# Computational notebook: antibody Fv edits against a DUF3060 domain-containing protein

Target, a DUF3060 domain-containing protein from Sphingomonadales: MRLIRRVTVMAVAAVGLASLSAYAQDSFQGAGQNSQLDCAGKSAEIVGADNDLVITGACQRLEIQGASNRIRVDMAKNGIIEVTGASNTIHWTTPDGSRPRLRVTGAANRISGKAR

Starting antibody Fv, each chain numbered sequentially: VH: QVQLTESGPGLVAPSQSLSITCTVSGFSPTNYDFHWVRQPPGKGLEWLVVIDDDDYKLYNSALKSRLSISKDNSKSQVFLKMNSLQTDDTAMYYCARQRKDAYWGQGTTLTVSS VL: DIELTQSPATLSVTPGDSVSLSCRASQSLLFLLHWYQQKSHESPRLLIKYTSTLESGIPSRFSGSGSGTDFTLSINSVETEDFGMYFCQQAYSSSYTFGGGTKLEIK

Every structure and every outcome below is computed, not measured, so whether any of these designs really binds is unknown.

1. The first mutant combines heavy-chain D52W and D54M with light-chain L32Q and Y50M. It is predicted to destabilize the complex severely, and the running best stays as the start. In that design, heavy-chain Asp52 and Asp54 (CDR-H2) form salt bridges with the target's Arg110, and Asp54 also reaches target Arg70. Light-chain Leu32 (CDR-L1) packs on target Gly85 and Ala86, while Tyr50 (CDR-L2) packs on Ala49 and Ala67 and hydrogen-bonds to Asp50 and Ser68. The mutant yields no reliable pose. Removing two acids that face arginines is a likely contributor, though the four edits cannot be separated.

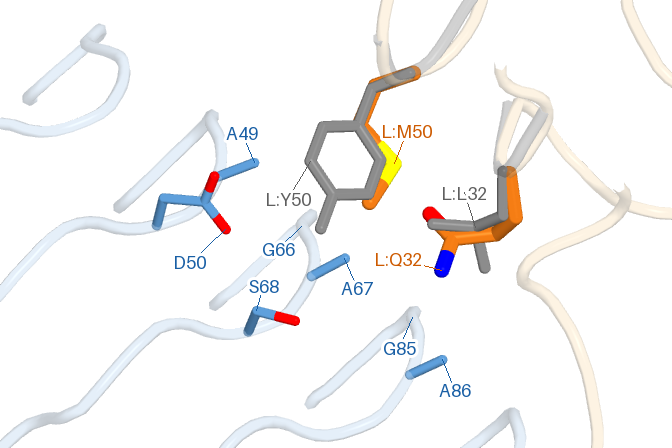
Light-chain Y50M and L32Q, old side chains gray and new ones orange, laid onto the earlier design's pose beside target residues in blue, including Ala49, Asp50, Ala67 and Ala86. Each close-up shows one of several predicted models, with close polar atoms joined by dashes; the text counts only contacts that most of the models share.

2. Next come heavy-chain D52T and R99V with light-chain K49R and Y50V. This mutant ranks far below the running best, which is kept. Heavy-chain Arg99 (CDR-H3) starts with a salt bridge to target Asp52, packing on Asp50 and Arg70, and a side-chain hydrogen bond to the backbone of Ser68. Light-chain Lys49, a framework residue, only grazes target Asp50. Again the model finds no dependable pose. Threonine and valine carry no charge, so salt bridges to target Arg110 and Asp52 are both given up, which probably hurts.

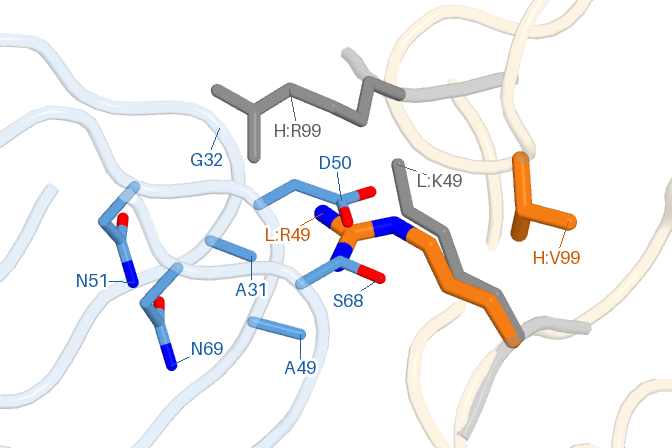
Heavy-chain R99V and light-chain K49R laid onto the earlier design's pose, with target residues including Asp50, Asn51, Asp52 and Ser68.

3. Two light-chain edits, L30Y and Y96N, are made together. The mutant underperforms the running best in silico and is set aside. Leu30 (CDR-L1) has only slight contact with target Thr84 and Gly85, and Tyr96 (CDR-L3) hydrogen-bonds to target Ser87. No trustworthy pose emerges for the pair, so the contacts do not show which edit is responsible.

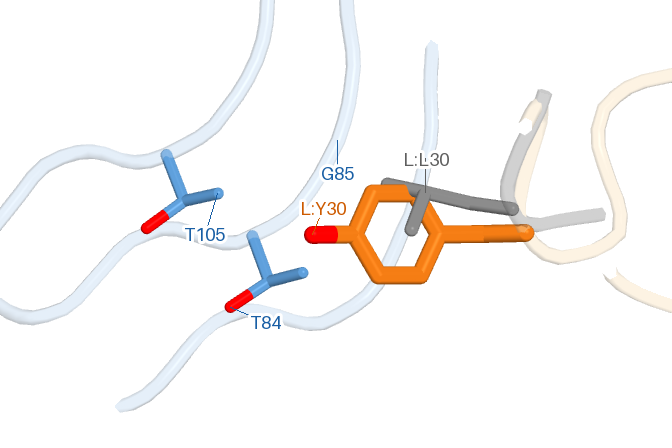
Light-chain L30Y laid onto the earlier design's pose, with target Thr84, Gly85 and Thr105.

4. Light-chain Y92N is tested alone. Predicted binding is essentially unchanged, and the running best is retained. Tyr92 (CDR-L3) packs on the target's Gly106; Asn92 makes only marginal contact with target Ala107. Meanwhile light-chain Tyr50 gains packing on target Asp50, which may offset the loss of the aromatic ring.

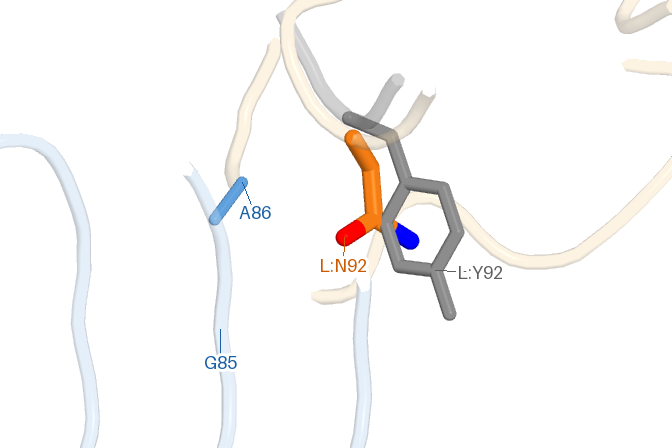
Light-chain Y92N, with the old binder laid onto the new pose, near target Gly85 and Ala86.

5. Heavy-chain Y56K and K100Y are paired. The mutant is far inferior by the score, and the running best stands. Tyr56 (CDR-H2) packs on target Arg110. Lys100 (CDR-H3) forms a salt bridge with target Asp52, hydrogen-bonds to Asn34 and the backbone of Asp50, and packs on Gly32. With the edits, no pose can be relied on. Both may work against the local charge: Lys56 puts a positive charge near an arginine, and Tyr100 removes one that faces an aspartate.

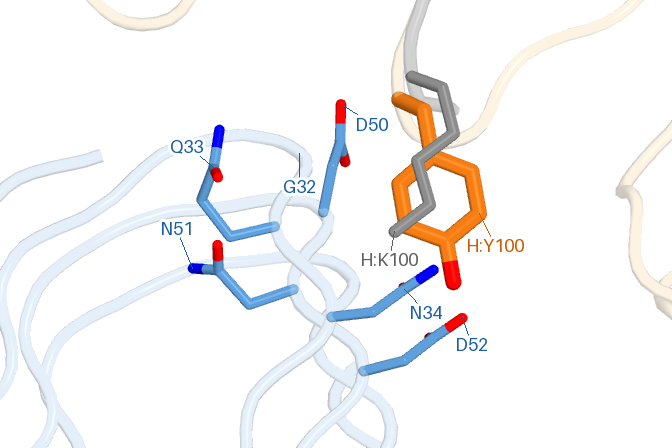
Heavy-chain K100Y laid onto the earlier design's pose, with target residues including Gly32, Asn34, Asp50 and Asp52.

6. Heavy-chain D53W is a single edit. It is predicted to stabilize the complex and becomes the running best. Asp53 (CDR-H2) has no steady contact with the target, whereas Trp53 packs on target Arg70 and Thr89. A broad aromatic side chain plausibly covers surface that the aspartate leaves unused.

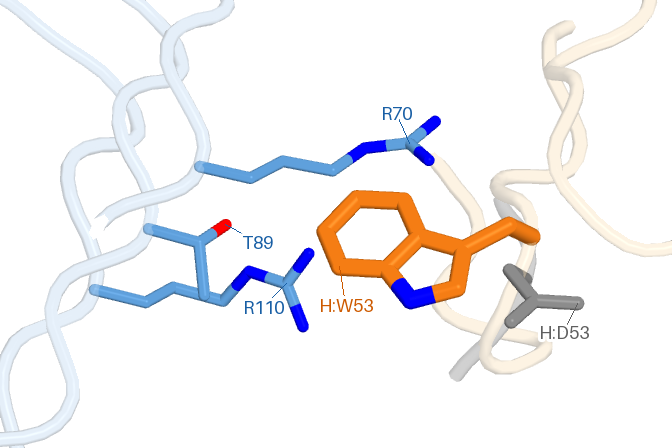
Heavy-chain D53W, old side chain gray and new one orange, with target Arg70, Thr89 and Arg110.

7. Heavy-chain D54E joins light-chain T53I. Together they outperform the running best in silico and are carried forward. Glu54 keeps the salt bridge with target Arg110 and adds a hydrogen bond to His91. Light-chain Thr53 (CDR-L2) hardly meets target Ala31, but Ile53 packs against it. A longer acid and a greasier side chain both suit their neighbors, although their shares of the gain are unknown.

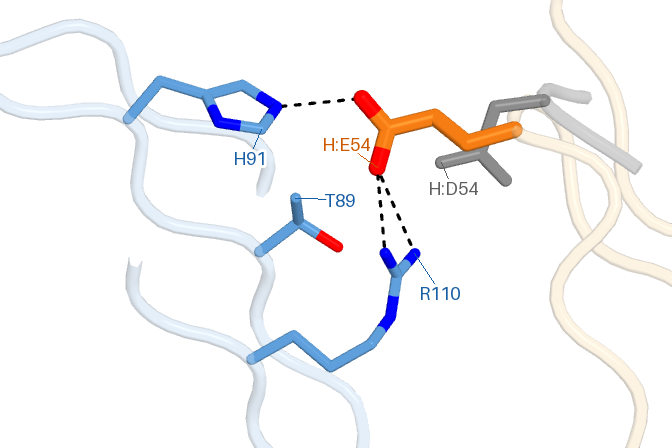
Heavy-chain D54E with target Thr89, His91 and Arg110.

8. Light-chain Y50F is made alone. It is predicted to be deleterious, so the running best does not change. Phe50 still packs on target Ala49 and Ala67, and now on Asp50, but the hydrogen bond to target Ser68 is gone. Heavy-chain Lys100 also loses its backbone hydrogen bond to Asp50, and light-chain Lys49 a salt bridge with that aspartate. Since phenylalanine differs from tyrosine only by the missing hydroxyl, lost polarity is the likely cause.

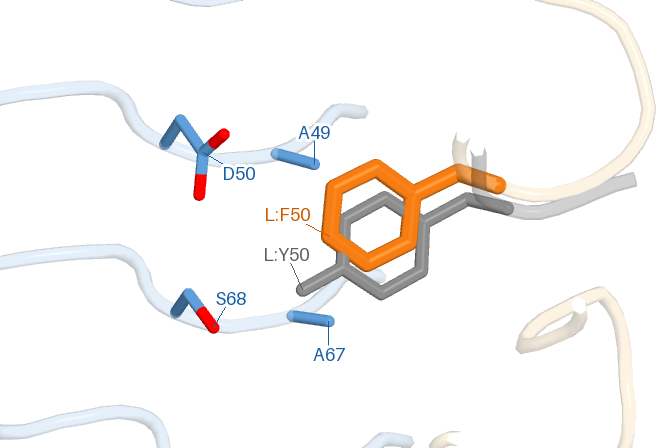
Light-chain Y50F with target Ala49, Asp50, Ala67 and Ser68.

9. Heavy-chain Y56F is combined with light-chain S94F. Predicted binding is reduced, and the mutant is not adopted. Phe56 packs on target Arg110 just as Tyr56 does, and position 94 (CDR-L3) has no steady target contact before or after. Light-chain Leu32 loses its packing on target Ala86, but the contacts do not clearly explain the drop.

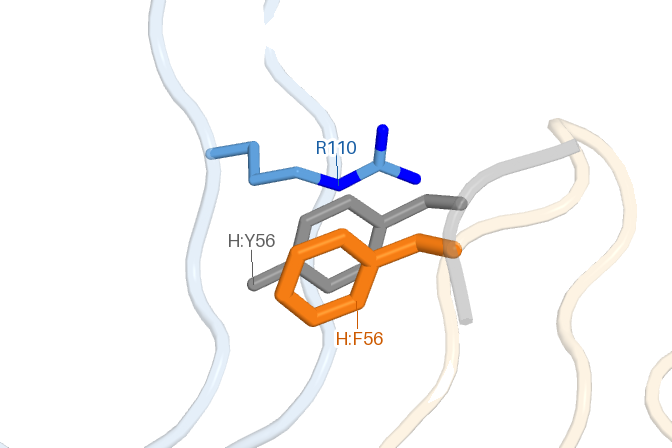
Heavy-chain Y56F with target Arg110.

10. Heavy-chain N31G and Y32F, both in CDR-H1, are tried together. The pair is predicted to be neutral, leaving the running best in place. Residue 31 hydrogen-bonds to target Arg70 through its own backbone, with asparagine or glycine alike. Residue 32 only brushes Arg70 in either form. Little at the interface depends on these two side chains, which fits the flat result.

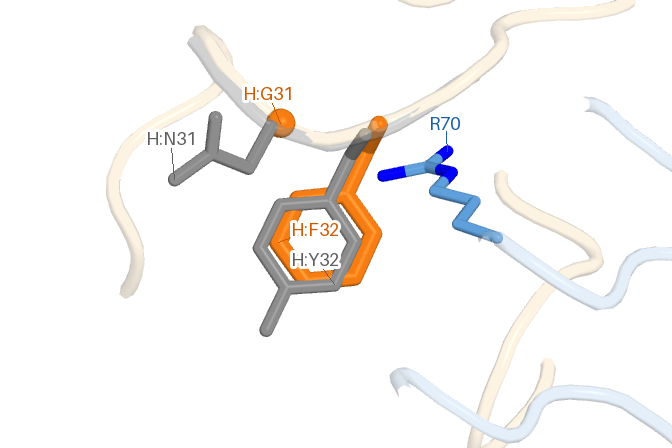
Heavy-chain N31G and Y32F with target Arg70.

11. Light-chain L30P and L32Y alter CDR-L1. This mutant is inferior by the score and goes no further. Pro30 loses the slight contact with target Thr84 and Gly85. Tyr32 packs on target Ala67 and Gly85 but no longer on Ala86. Tyr50 gains a hydrogen bond to target Asp50, yet Ile53 and Tyr92 lose their packing on Ala31 and Gly106. The lost nonpolar contacts may outweigh the gain; the edits' effects remain entangled.

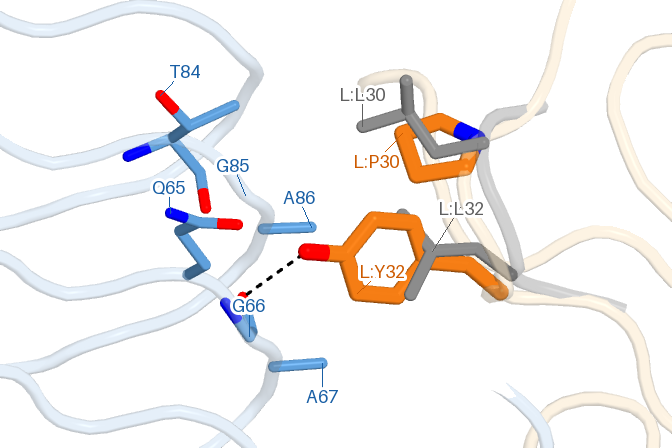
Light-chain L32Y and L30P, with the old binder laid onto the new pose, near target residues including Ala67, Thr84, Gly85 and Ala86.

12. Heavy-chain N31D and Q98R are grouped with light-chain L54R and A91M. The mutant is predicted to destabilize the complex, and the running best is kept. Asp31 preserves the backbone hydrogen bond to target Arg70. Arg98 (CDR-H3) and Met91 (CDR-L3) lose slight contacts with target Asp50 and Ala86, while position 54 (CDR-L2) has no steady contact in either form. Leu32 stops packing on Gly85, and Tyr50 gains a hydrogen bond to Asp50. These small shifts do not settle the cause.

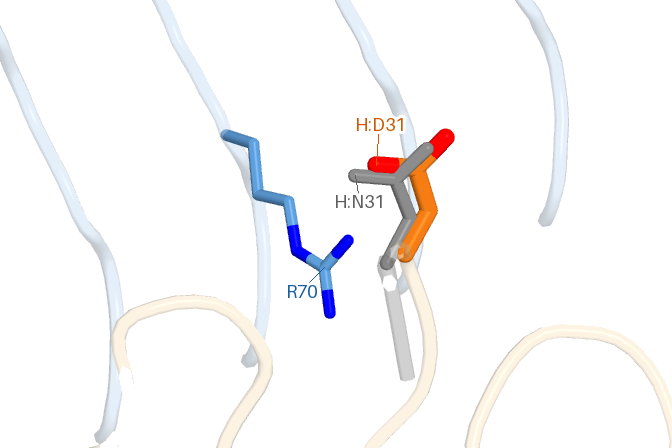
Heavy-chain N31D with target Arg70.

13. Heavy-chain D33E, Y56Q and R99Q are combined with light-chain L30S. Predicted binding falls heavily, and the running best holds. Beforehand, Asp33 (CDR-H1) forms a salt bridge with target Arg70, Tyr56 packs on Arg110, and Arg99 pairs with Asp52 while its side chain hydrogen-bonds to the backbone of Asp50, Asn51 and Ser68. Afterwards no credible pose remains. Glu33 keeps its charge but Gln99 does not, so the lost positive charge is a reasonable suspect, not an isolated cause.

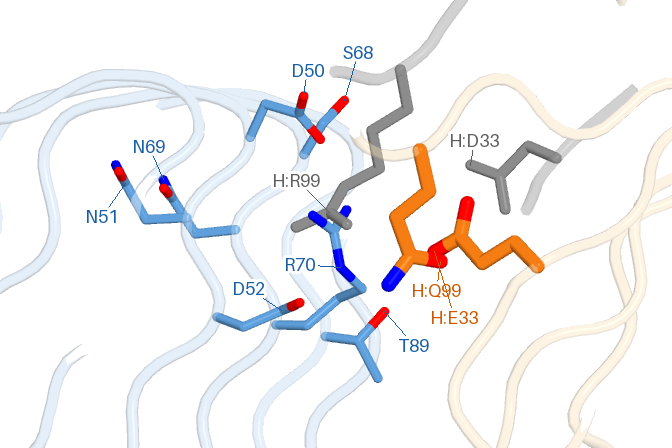
Heavy-chain R99Q and D33E with target residues including Asp50, Asp52, Ser68 and Arg70.

14. Light-chain S93G and S94F sit side by side in CDR-L3. The mutant is superior by the score and becomes the running best. Gly93 touches target Ala107 as slightly as Ser93 did, while Phe94 now packs on Ala107 and Ala108. Heavy-chain Leu58 also gains packing on Ala108, though light-chain Leu32 loses its packing on Gly85 and Ala86. The new nonpolar contact probably helps, but whether Phe94 needs Gly93 is untested.

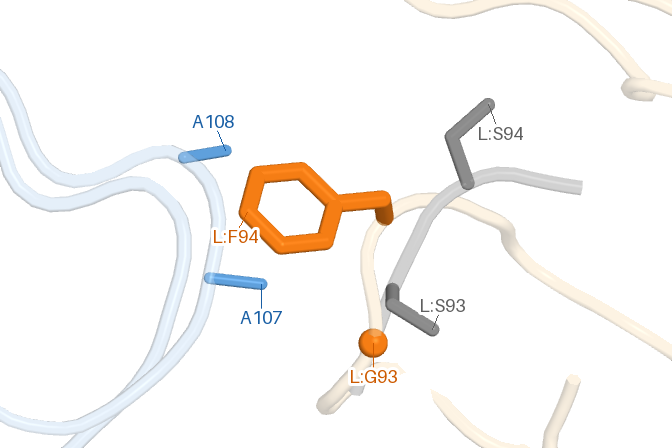
Light-chain S94F and S93G with target Ala107 and Ala108.

15. Heavy-chain N31S and Y56F are joined by light-chain L32V and Y96H. Predicted binding is improved, and all four edits are carried forward. Ser31 keeps the backbone hydrogen bond to target Arg70, Phe56 still packs on Arg110, and Val32 still packs on Ala67. His96 loses the hydrogen bond to target Ser87. Elsewhere, heavy-chain Lys100 gains hydrogen bonds to the backbone of Gly32 and Asp50, and Tyr92 packs on Ala86. Those gains may compensate, but no single edit can be credited.

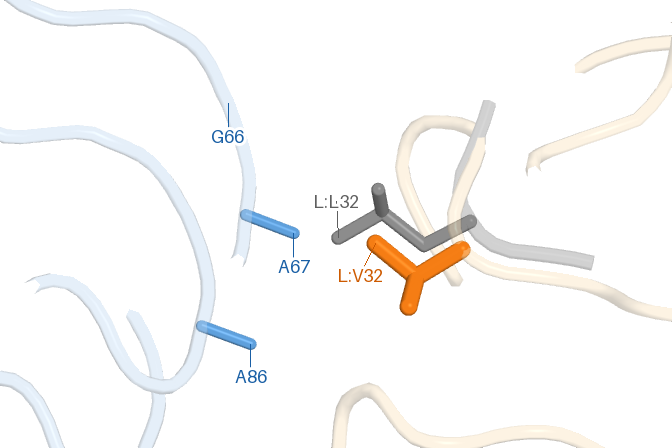
Light-chain L32V with target Gly66, Ala67 and Ala86.

16. Light-chain L30F and Y50N are made together. The mutant is predicted to be deleterious and is not carried forward. Phe30 gains packing on target Gln65, Thr84 and Gly85. Asn50, however, barely meets Ala49 and Ala67 and loses Tyr50's hydrogen bond to Asp50. Losing a large aromatic side chain at position 50 probably costs more than Phe30 adds.

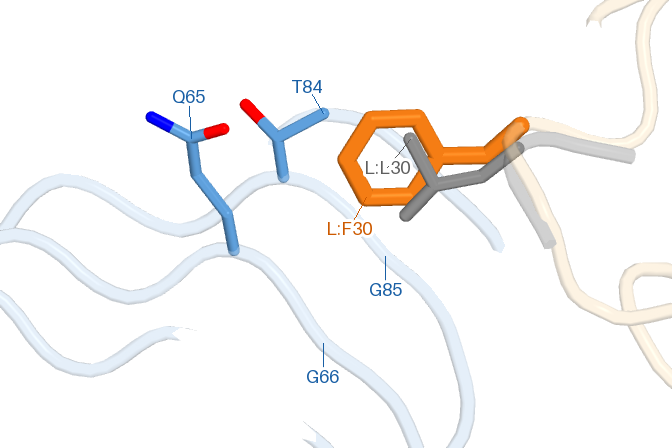
Light-chain L30F with target Gln65, Gly66, Thr84 and Gly85.

The overall best is therefore the mutant from paragraph 15, which is predicted to be far superior to the start.

Final design: VH: QVQLTESGPGLVAPSQSLSITCTVSGFSPTSYDFHWVRQPPGKGLEWLVVIDWEDFKLYNSALKSRLSISKDNSKSQVFLKMNSLQTDDTAMYYCARQRKDAYWGQGTTLTVSS VL: DIELTQSPATLSVTPGDSVSLSCRASQSLLFVLHWYQQKSHESPRLLIKYTSILESGIPSRFSGSGSGTDFTLSINSVETEDFGMYFCQQAYGFSHTFGGGTKLEIK

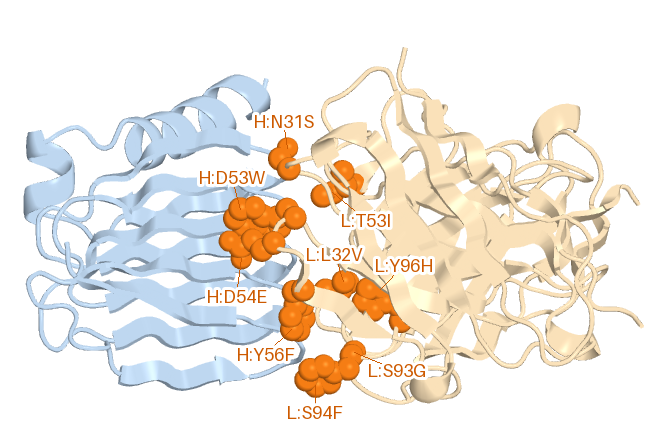
The whole final complex, target pale blue and binder pale orange, with the side chains that differ from the start shown as orange spheres.

What this target wants, as far as the predictions favor anything, is charge matched to charge, flanked by nonpolar packing. On the heavy chain, acids at 33, 52 and 54 face target Arg70 and Arg110, while Arg99 and Lys100 face Asp50 and Asp52. Uncharged replacements at 52, 54, 99 and 100 appear only in heavily losing mutants, always alongside other edits. Trp53 has the clearest support, having been tested alone. Position 56 favors an aromatic side chain: Phe56 appears in one losing and one winning group, but Lys56 and Gln56 only in severe losses. Heavy-chain 31 works through its backbone and tolerates several side chains.

On the light chain, Tyr50 should stay, since it offers both a ring and a hydroxyl; Phe50 alone is worse, and Met, Val and Asn appear only in losing groups. Phe94 suits target Ala107 and Ala108 when paired with Gly93, and a modest nonpolar residue such as Val or Leu suits 32. Leu30 is best left alone, as every group that changes it loses. Position 92 tolerates asparagine, at least in the starting design, and the hydrogen bond from 96 to target Ser87 seems dispensable. Above all, avoid stripping charge from the heavy-chain center or polarity from light-chain 50.